# Nanobody variants against a Kushneria cation transporter

The target is a cation transporter from Kushneria, possibly a single domain of it.

Target sequence: MKLNELTEKAHAHQIDEIVIESTEGDIFTLKVTSGGNTDTLLNEDGTILTPKSLNAAKTLLRDIGGMEGVPLYFKHSVTHDEMMGSNAESADDRMSITLEGQDR

Starting nanobody, numbered sequentially along the chain: QVQLVESGGGLVQAGGSLRLSCAASGFTSSTYAMAWFRRAPGKEREFVAAIIHVIDRTFYTDSVKGRFTISRDHAKNTVSLQMNSLRPEDTAVYYCAASESYYDRTSGEGVDYWGQGTRVTVSA

Predicted structure:
């Protein structure tokens, strides 16, 4: 899903949820669910959109607008090294978040 | 190599106007956002204005709303800042910023490219 499509769908209230994922490499991505389908958010050139931080990802969503009432989550993706040295994590390890100052 | 070149700074009386320009070259992919930041003497760099061409949206810090206008010439890959009703507190070095990815525009953390800056001095 390209950013202009996300913008159009957000303004039409067609977004089911958004998950912001992070890896150990400090790579952030957005998974957008719309119409029961989940896509990775892309730049207009088709490359994966990678905000510089969680706050940058939130700022992007604020700047698009139309995110009122859209469920937002953050998920920290576990690397192979972490799995070798840690307990198995649950399948549902995403954390509910809000855009800055929003109670919903 | 990516280069951002600012121009249009100078000395102006309070209430006057200036137009800053930023020419961007050397990009191999689409620039996601272009912005202006400023640094007054002894202060931290602060956000002034941004344009996000993909969503056709502009954003301003509160102190410049209604006075400053950011615009883009897509064909020339140039961003401009029209500064009207200038005040002495607008005195700063103004920096052009660009990123190939979204960043925290409040702090400027994650900006990929900075220009060298252009000085704006607003006399009382």
């Amino acid at each position: 899903m390209k950013l202009n499509e996300l913008t159009e769908k957000a303004h039409a209230h067609q977004i089911d949820e958004i998950v912001i994922e992070s890896t150990e490499g400090d790579i952030f991505t957005l998974k957008v669910t719309s119409g029961g389908n989940t896509d990775t958010l892309l730049n207009e050139d088709g490359t994966i959109l990678t905000p510089k931080s969680l706050n940058a990802a939130k700022t992007l969503l604020r700047d698009i607008g139309g995110m009122e009432g859209v469920p937002l989550y953050f998920k920290h993706s576990v690397t192979h090294d972490e799995m070798m040295g840690s307990n198995a994590e649950s399948a549902d390890d995403r954390m509910s978040i809000t855009l800055e100052g929003q109670d919903r | 190599q990516v280069q951002l070149v600012e121009s249009g700074g100078g000395l102006v009386q309070a209430g006057g106007s200036l137009r800053l320009s930023c020419a961007a070259s050397g990009f191999t992919s689409s620039t996601y956002a272009m912005a202006w930041f400023r640094r007054a003497p002894g202060k931290e760099r602060e956000f002034v204005a941004a344009i996000i061409h993909v969503i056709d949206r502009t954003f301003y810090t509160d102190s410049v709303k209604g006075r400053f206008t950011i615009s883009r010439d897509h064909a020339k890959n140039t961003v401009s800042l029209q500064m009207n009703s200038l005040r002495p507190e607008d005195t700063a070095v103004y920096y052009c910023a660009a990123s190939e990815s979204y960043y925290d525009r409040t702090s400027g953390e994650g900006v990929d490219y900075w220009g060298q800056g252009t000085r704006v001095t607003v006399s009382a």

Every structure and binding effect described here is a computational prediction, and none is a measurement.

## Thr106Asp

Binder Thr106 lies in CDR3 and has no assignable contacts, because the starting design has no reliable placement on the target. The computed verdict on Thr106Asp is essentially unchanged binding. The variant is not reliably placed either, and the starting design remains the incumbent.

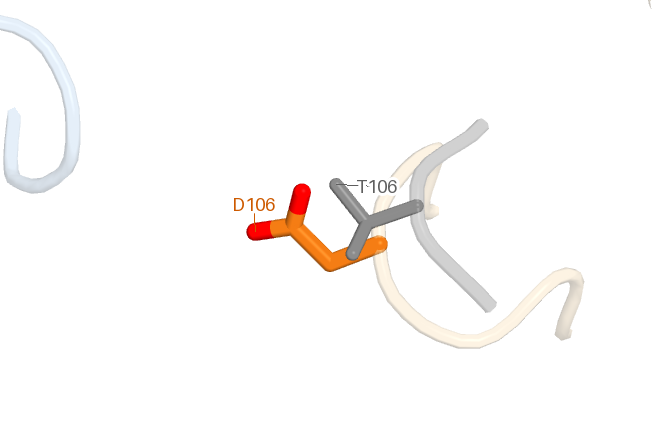
Thr106Asp, with the old side chain in gray and the new in orange; target residues, blue when drawn, are too distant to appear. Dashes in these pictures mark polar contacts in a single prediction; the description keeps to bonds found in a majority of the models.

## Tyr32Arg/Ser101Lys/Tyr102Gly

These replacements change binder Tyr32 in CDR1 and Ser101 and Tyr102 in CDR3, none with known partners. In this model, they appear to leave the binder worse at binding the target. Two aromatic rings go and two positive charges arrive, but without a dependable complex the cause stays open. The incumbent stands.

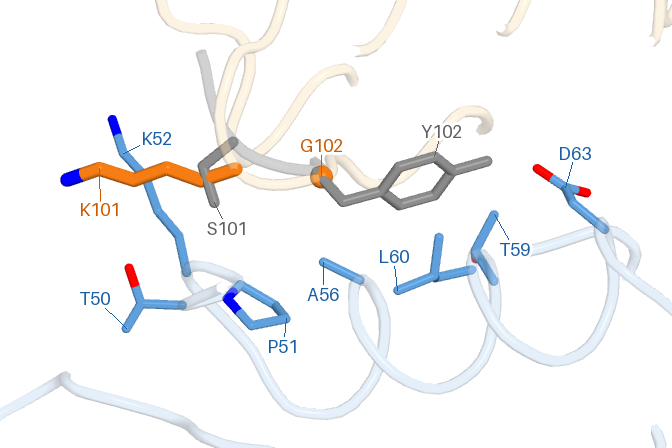
Tyr102Gly and Ser101Lys, with target residues including Pro51, Lys52, Thr59, Leu60 and Asp63.

## Gly110Glu

Binder Gly110, in CDR3, has no side chain and no assignable contacts. If the binder is given Gly110Glu, it will likely bind the target better. The complex now takes a definite arrangement, with Glu110 lying against target Lys52 and hydrogen-bonding to target Ser53. An acidic side chain plausibly suits this lysine and hydroxyl pair and helps locate the loop. This variant becomes the incumbent.

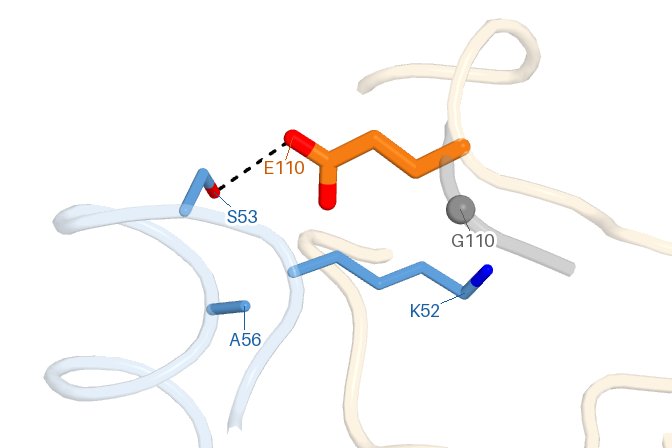
Gly110Glu beside target Lys52, Ser53 and Ala56.

## Ala33Asp

Binder Ala33 sits in CDR1 and makes no consistent contact with the target. The predicted verdict on Ala33Asp is improved binding. Asp33 finds no steady partner either, and binder Tyr32 loses a hydrogen bond to target Asn43, so the contacts do not explain the gain. The incumbent now carries Ala33Asp/Gly110Glu.

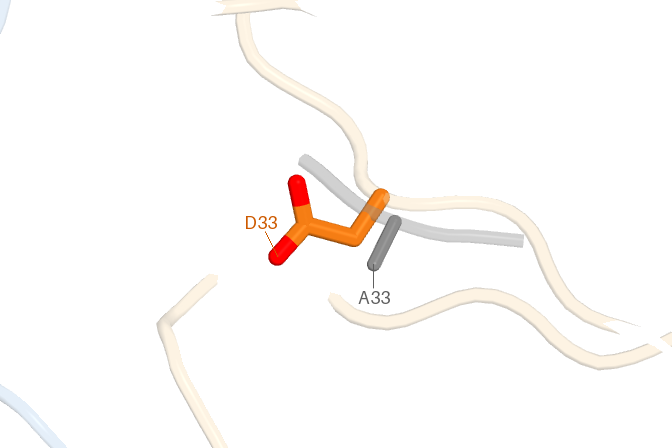
Ala33Asp, with no target residue near enough to draw.

## Asp56Gly/Ser99Asp/Tyr103Phe

Binder Asp56, in CDR2, has no regular partner, while in CDR3 Ser99 grazes target Lys52 and Tyr103 rests against it. In this model, the three replacements appear to leave the binder much worse at binding. Asp99 forms a salt bridge with target Lys52, Phe103 keeps its packing, and Gly56 stays out of contact. These contacts do not account for the loss, and no single replacement can be blamed. The incumbent is kept.

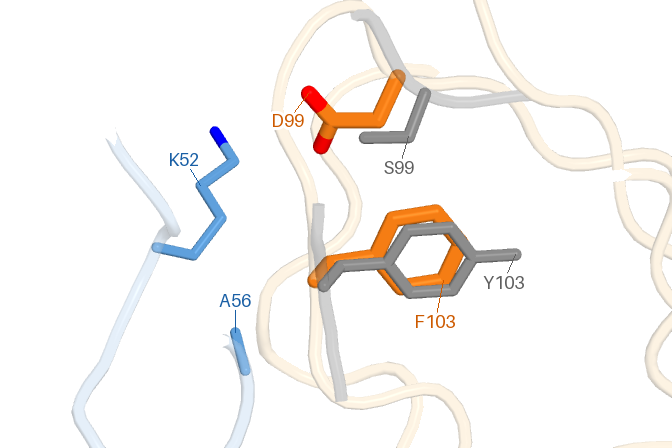
Tyr103Phe and Ser99Asp near target Lys52 and Ala56.

## Ser101Tyr/Thr106Leu/Glu110Asp

In CDR3, binder Ser101 lies against target Lys52 and Thr106 against target Gln102. Binder Glu110 has packing and a backbone hydrogen bond with target Lys52, plus its bond to target Ser53. Given these replacements, the binder will likely bind far less well. No reliable complex emerges. Tyrosine may crowd the lysine, or the shorter aspartate may fall short of the serine, but this variant cannot separate the effects. It is set aside.

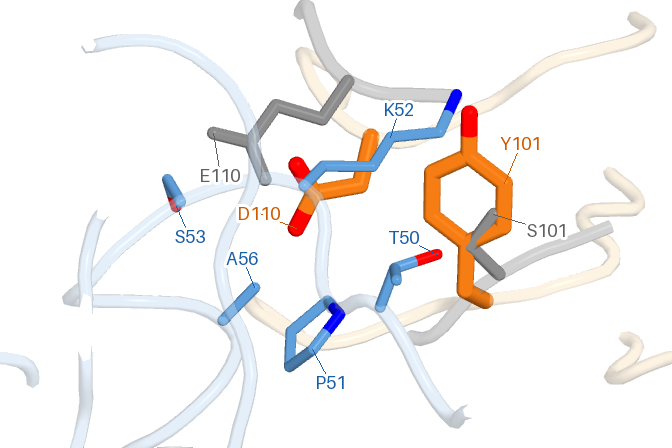
Glu110Asp and Ser101Tyr laid onto the earlier design's pose, with target Thr50, Pro51, Lys52, Ser53 and Ala56.

## Thr106Asp on Ala33Asp/Gly110Glu

Thr106Asp returns in a background where binder Thr106 touches target Gln102. The modelled verdict is about the same binding. Asp106 has no lasting contact with the target, which suggests that the threonine's packing contributes little. The incumbent keeps Thr106.

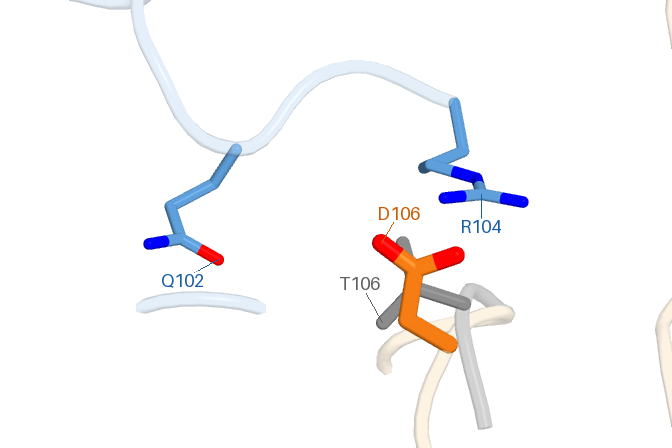
Thr106Asp with target Gln102 and Arg104.

## Glu100Arg

This replacement reverses the charge of binder Glu100, a CDR3 residue with no steady target partner. In this model, Glu100Arg appears to leave the binder far worse at binding. Arg100 also makes no steady contact, so direct interactions offer no explanation. An effect on the loop's shape or charge balance, with its present neighbors, is possible. The incumbent is unchanged.

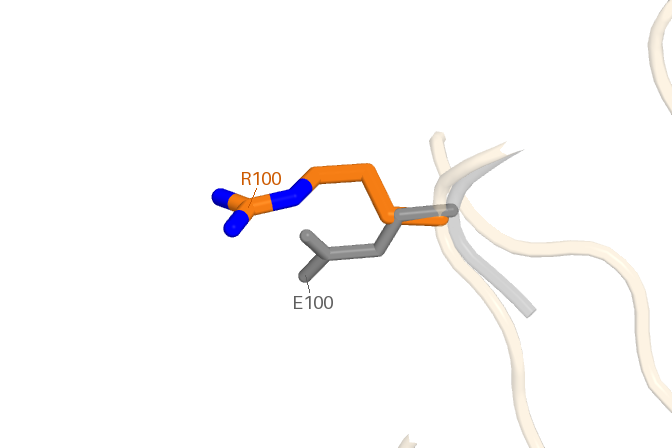
Glu100Arg, with no target residue within drawing distance.

## Phe59Lys/Thr106Tyr/Glu110Gln

Binder Phe59, in CDR2, rests on target Asp63, while Thr106 meets target Gln102 and Glu110 holds target Lys52 and Ser53. If the binder receives these replacements, it will likely bind much more weakly. Its position on the target becomes uncertain. Losing the ring at 59 or the charge at 110 could matter, though neither change is isolated. None is carried forward.

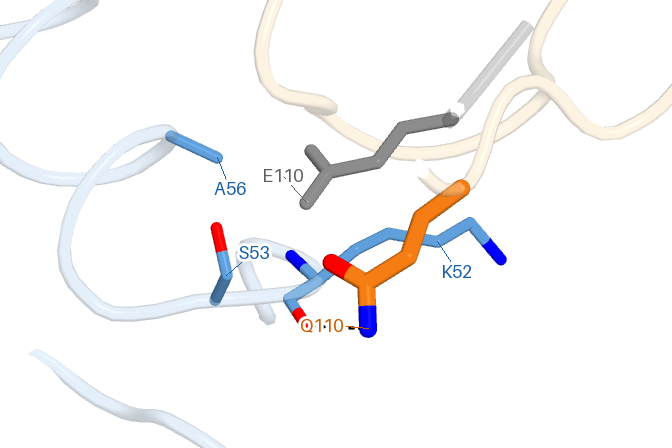
Glu110Gln beside target Lys52, Ser53 and Ala56.

## Arg105Ser

Binder Arg105, in CDR3, forms a salt bridge with Asp63 on a target helix. The computed verdict on Arg105Ser is greatly reduced binding. The variant has no dependable bound arrangement. Serine lacks both the reach and the charge of arginine, so the salt bridge is probably an important anchor. Arg105 stays.

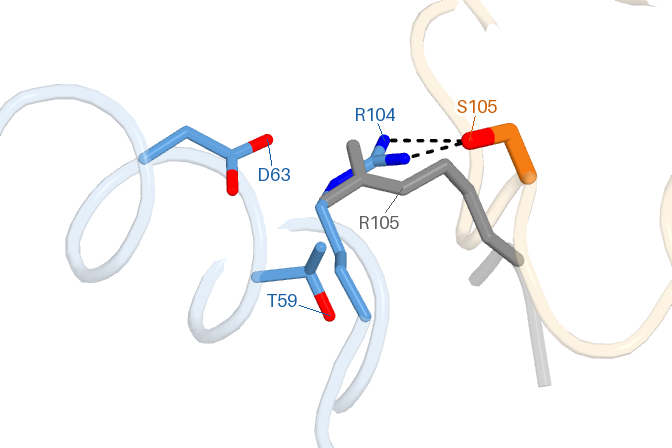
Arg105Ser with target Thr59, Asp63 and Arg104.

## Glu110Ile

A branched hydrocarbon replaces binder Glu110, the partner of target Lys52 and Ser53. In this model, Glu110Ile appears to make the binder much poorer at binding. The complex is no longer well defined. Isoleucine's side chain cannot accept a hydrogen bond from the serine, and its branching may also constrain the loop. The incumbent stands.

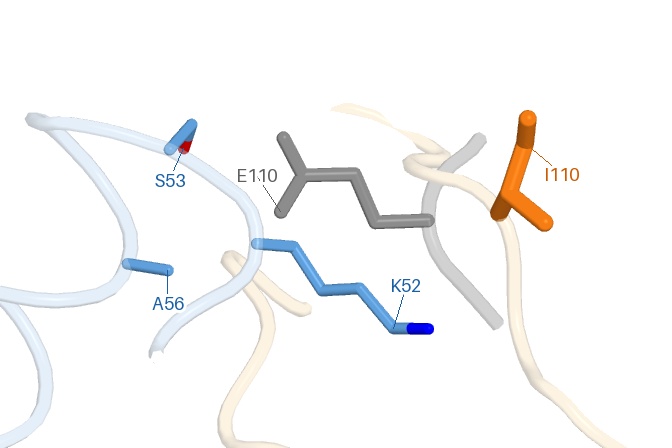
Glu110Ile next to target Lys52, Ser53 and Ala56.

## Glu110Tyr

The same binder glutamate, hydrogen-bonded to target Lys52 and Ser53, now becomes aromatic. With Glu110Tyr, the binder will likely bind the target far worse. Tyr110 lies against both target residues, but both hydrogen bonds are gone. Packing alone seems a poor substitute for polar bonding at this position, and the variant is dropped.

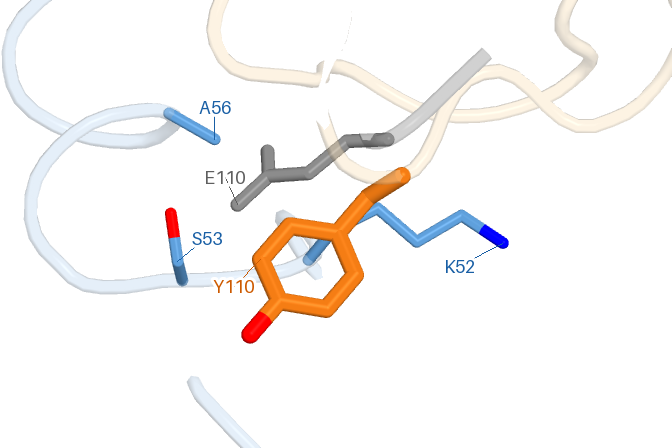
Glu110Tyr with target Lys52, Ser53 and Ala56.

## Tyr102Lys

Binder Tyr102, in CDR3, nestles among target Pro51, Thr59, Leu60 and Asp63. It also hydrogen-bonds to that aspartate and pairs backbone to backbone with target Lys52. The predicted verdict on Tyr102Lys is sharply reduced binding. No trustworthy placement remains. A flexible, charged chain probably cannot fill the space between the target's loop and helix as the flat ring does. Tyr102 is retained.

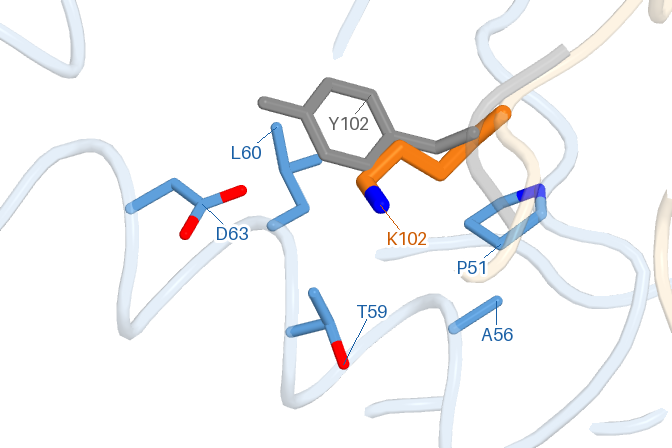
Tyr102Lys among target Pro51, Ala56, Thr59, Leu60 and Asp63.

## Ile55Lys

Binder Ile55, in CDR2, sits against the target's helical residues Leu3, Asp63 and Ile64. In this model, Ile55Lys appears to leave the binder worse at binding. Lys55 holds no steady contact, although binder Arg57 gains a hydrogen bond to the backbone of target Ile64. The largely nonpolar patch likely prefers a hydrophobic partner despite its aspartate. The incumbent keeps Ile55.

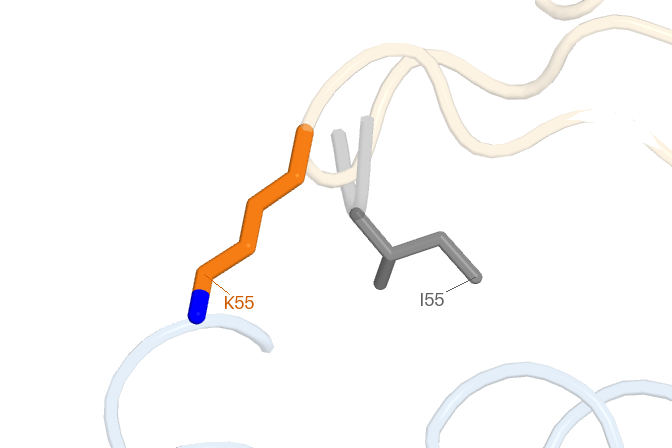
Ile55Lys, with the old binder laid onto the new pose and no target residue close enough to show.

## Tyr102Arg

Arginine replaces binder Tyr102, which spans target Pro51 and the helix bearing Thr59, Leu60 and Asp63. If the binder is given Tyr102Arg, it will likely bind much worse. The variant cannot be placed with confidence. As with lysine, a possible attraction to target Asp63 apparently does not make up for the ring and its hydroxyl. The incumbent holds.

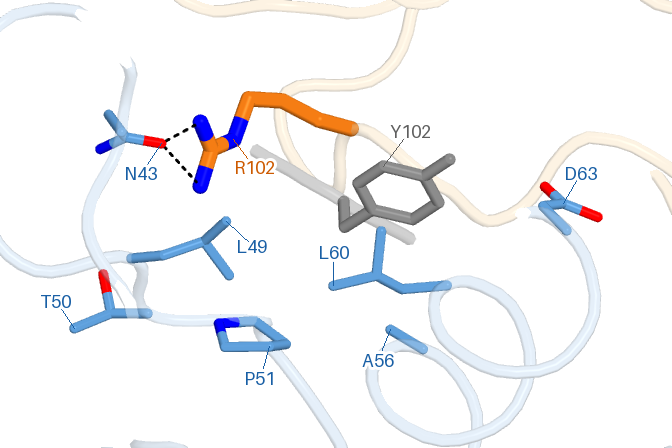
Tyr102Arg with target residues including Pro51, Ala56, Leu60 and Asp63.

## Asp112Tyr

Binder Asp112, late in CDR3, makes a salt bridge with target Lys52. The modelled verdict on Asp112Tyr is a large loss of binding. The binder no longer settles in a reliable position. The lysine probably needs this countercharge, though the added bulk could also interfere. Asp112 is kept.

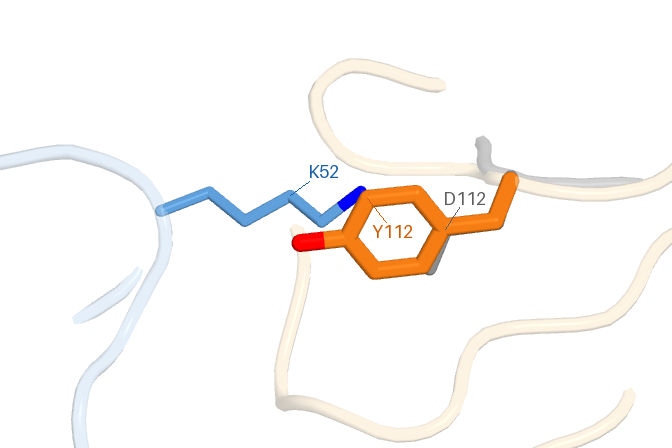
Asp112Tyr laid onto the earlier design's pose, beside target Lys52.

## Ser101Tyr

Binder Ser101, which lies against target Lys52, is now replaced on its own. In this model, Ser101Tyr appears to leave the binder far worse at binding. There is no dependable complex to inspect, but a large ring may not fit so close to the lysine. This replacement could by itself account for the result of Ser101Tyr/Thr106Leu/Glu110Asp, leaving the effects of the other two unknown. The incumbent stays.

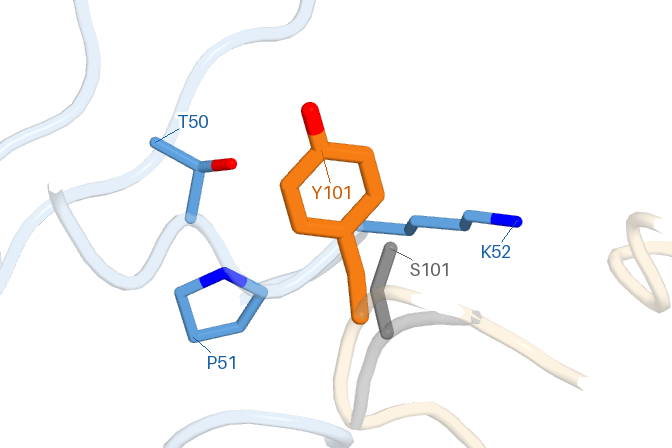
Ser101Tyr near target Thr50, Pro51 and Lys52.

## Glu100Arg/Ser101Gly/Glu110Gly

In the binder's CDR3, Glu100 has no regular partner, Ser101 rests on target Lys52, and Glu110 bonds to target Lys52 and Ser53. If the binder is given all three replacements, it will likely bind the target better.

Arg100 makes a backbone hydrogen bond to target Lys52, and Gly101 only brushes that residue. Gly110 keeps the backbone bond to the lysine while giving up the packing and the bond to target Ser53. Elsewhere, binder Ser99 gains a hydrogen bond to target Lys52, Tyr102 adds packing with target Ala56, and Asp104 bonds to target Asn55.

The two glycines may let the loop settle more closely around the lysine. Glu100Arg alone is predicted to be strongly harmful, so its effect seems to depend on its neighbors, and no single replacement can take the credit. This variant becomes the incumbent.

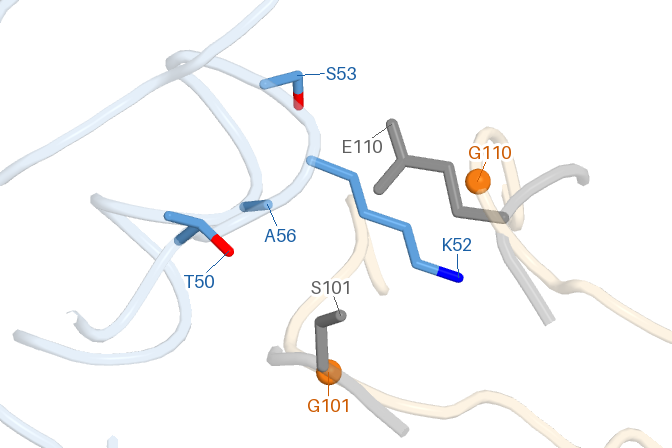
Glu110Gly and Ser101Gly with target Thr50, Lys52, Ser53 and Ala56.

## Ala33Asp/Glu100Arg/Ser101Gly: the resulting design

The best design overall differs from the start by Ala33Asp/Glu100Arg/Ser101Gly, with position 110 back at glycine. It is predicted to bind far better than the start, and its interface is modelled with confidence.

Final sequence: QVQLVESGGGLVQAGGSLRLSCAASGFTSSTYDMAWFRRAPGKEREFVAAIIHVIDRTFYTDSVKGRFTISRDHAKNTVSLQMNSLRPEDTAVYYCAASRGYYDRTSGEGVDYWGQGTRVTVSA

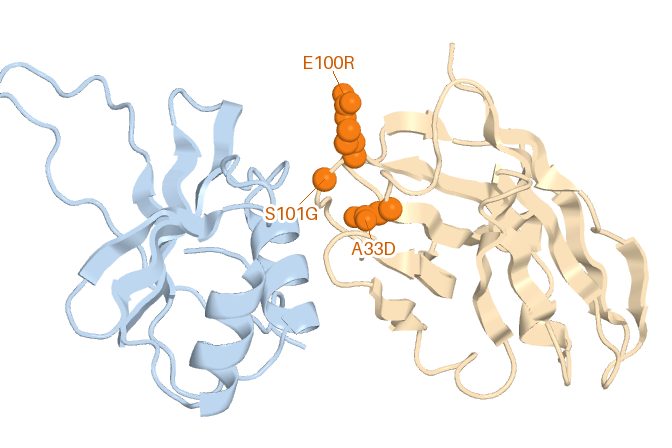
The whole final complex, with the target in pale blue, the binder in pale orange, and side chains that differ from the start as orange spheres.

## What this target wants from a binder

The predictions favor a binder that holds both the target's loop residue Lys52 and its helical residue Asp63. Binder Tyr102 links the two, pairing its backbone with the lysine and hydrogen-bonding to the aspartate while it packs between loop and helix. Each of these target charges also has an opposite partner in the binder: Asp112 for Lys52 and Arg105 for Asp63. In CDR2, the predictions favor hydrophobic Ile55 against target Leu3. Binder Val54, Arg57 and Phe59 add contacts nearby, though none is tested alone.

Around target Lys52, the favored CDR3 uses small residues and backbone hydrogen bonds. Binder position 101 does well as serine or glycine. Position 110 depends on context: glutamate is favored alongside Glu100 and Ser101, while glycine serves in the best design alongside Arg100 and Gly101. Binder Asp33 helps for reasons the contacts do not reveal, and position 106 accepts threonine or aspartate about equally.

The predictions disfavor lysine or arginine at binder position 102, lysine at 55, tyrosine at 101, isoleucine or tyrosine at 110, Glu100Arg on its own, and the loss of either salt bridge. An added salt bridge is no assurance of better computed binding, as the variant containing Ser99Asp shows, so replacements in this loop are best judged together with their neighbors.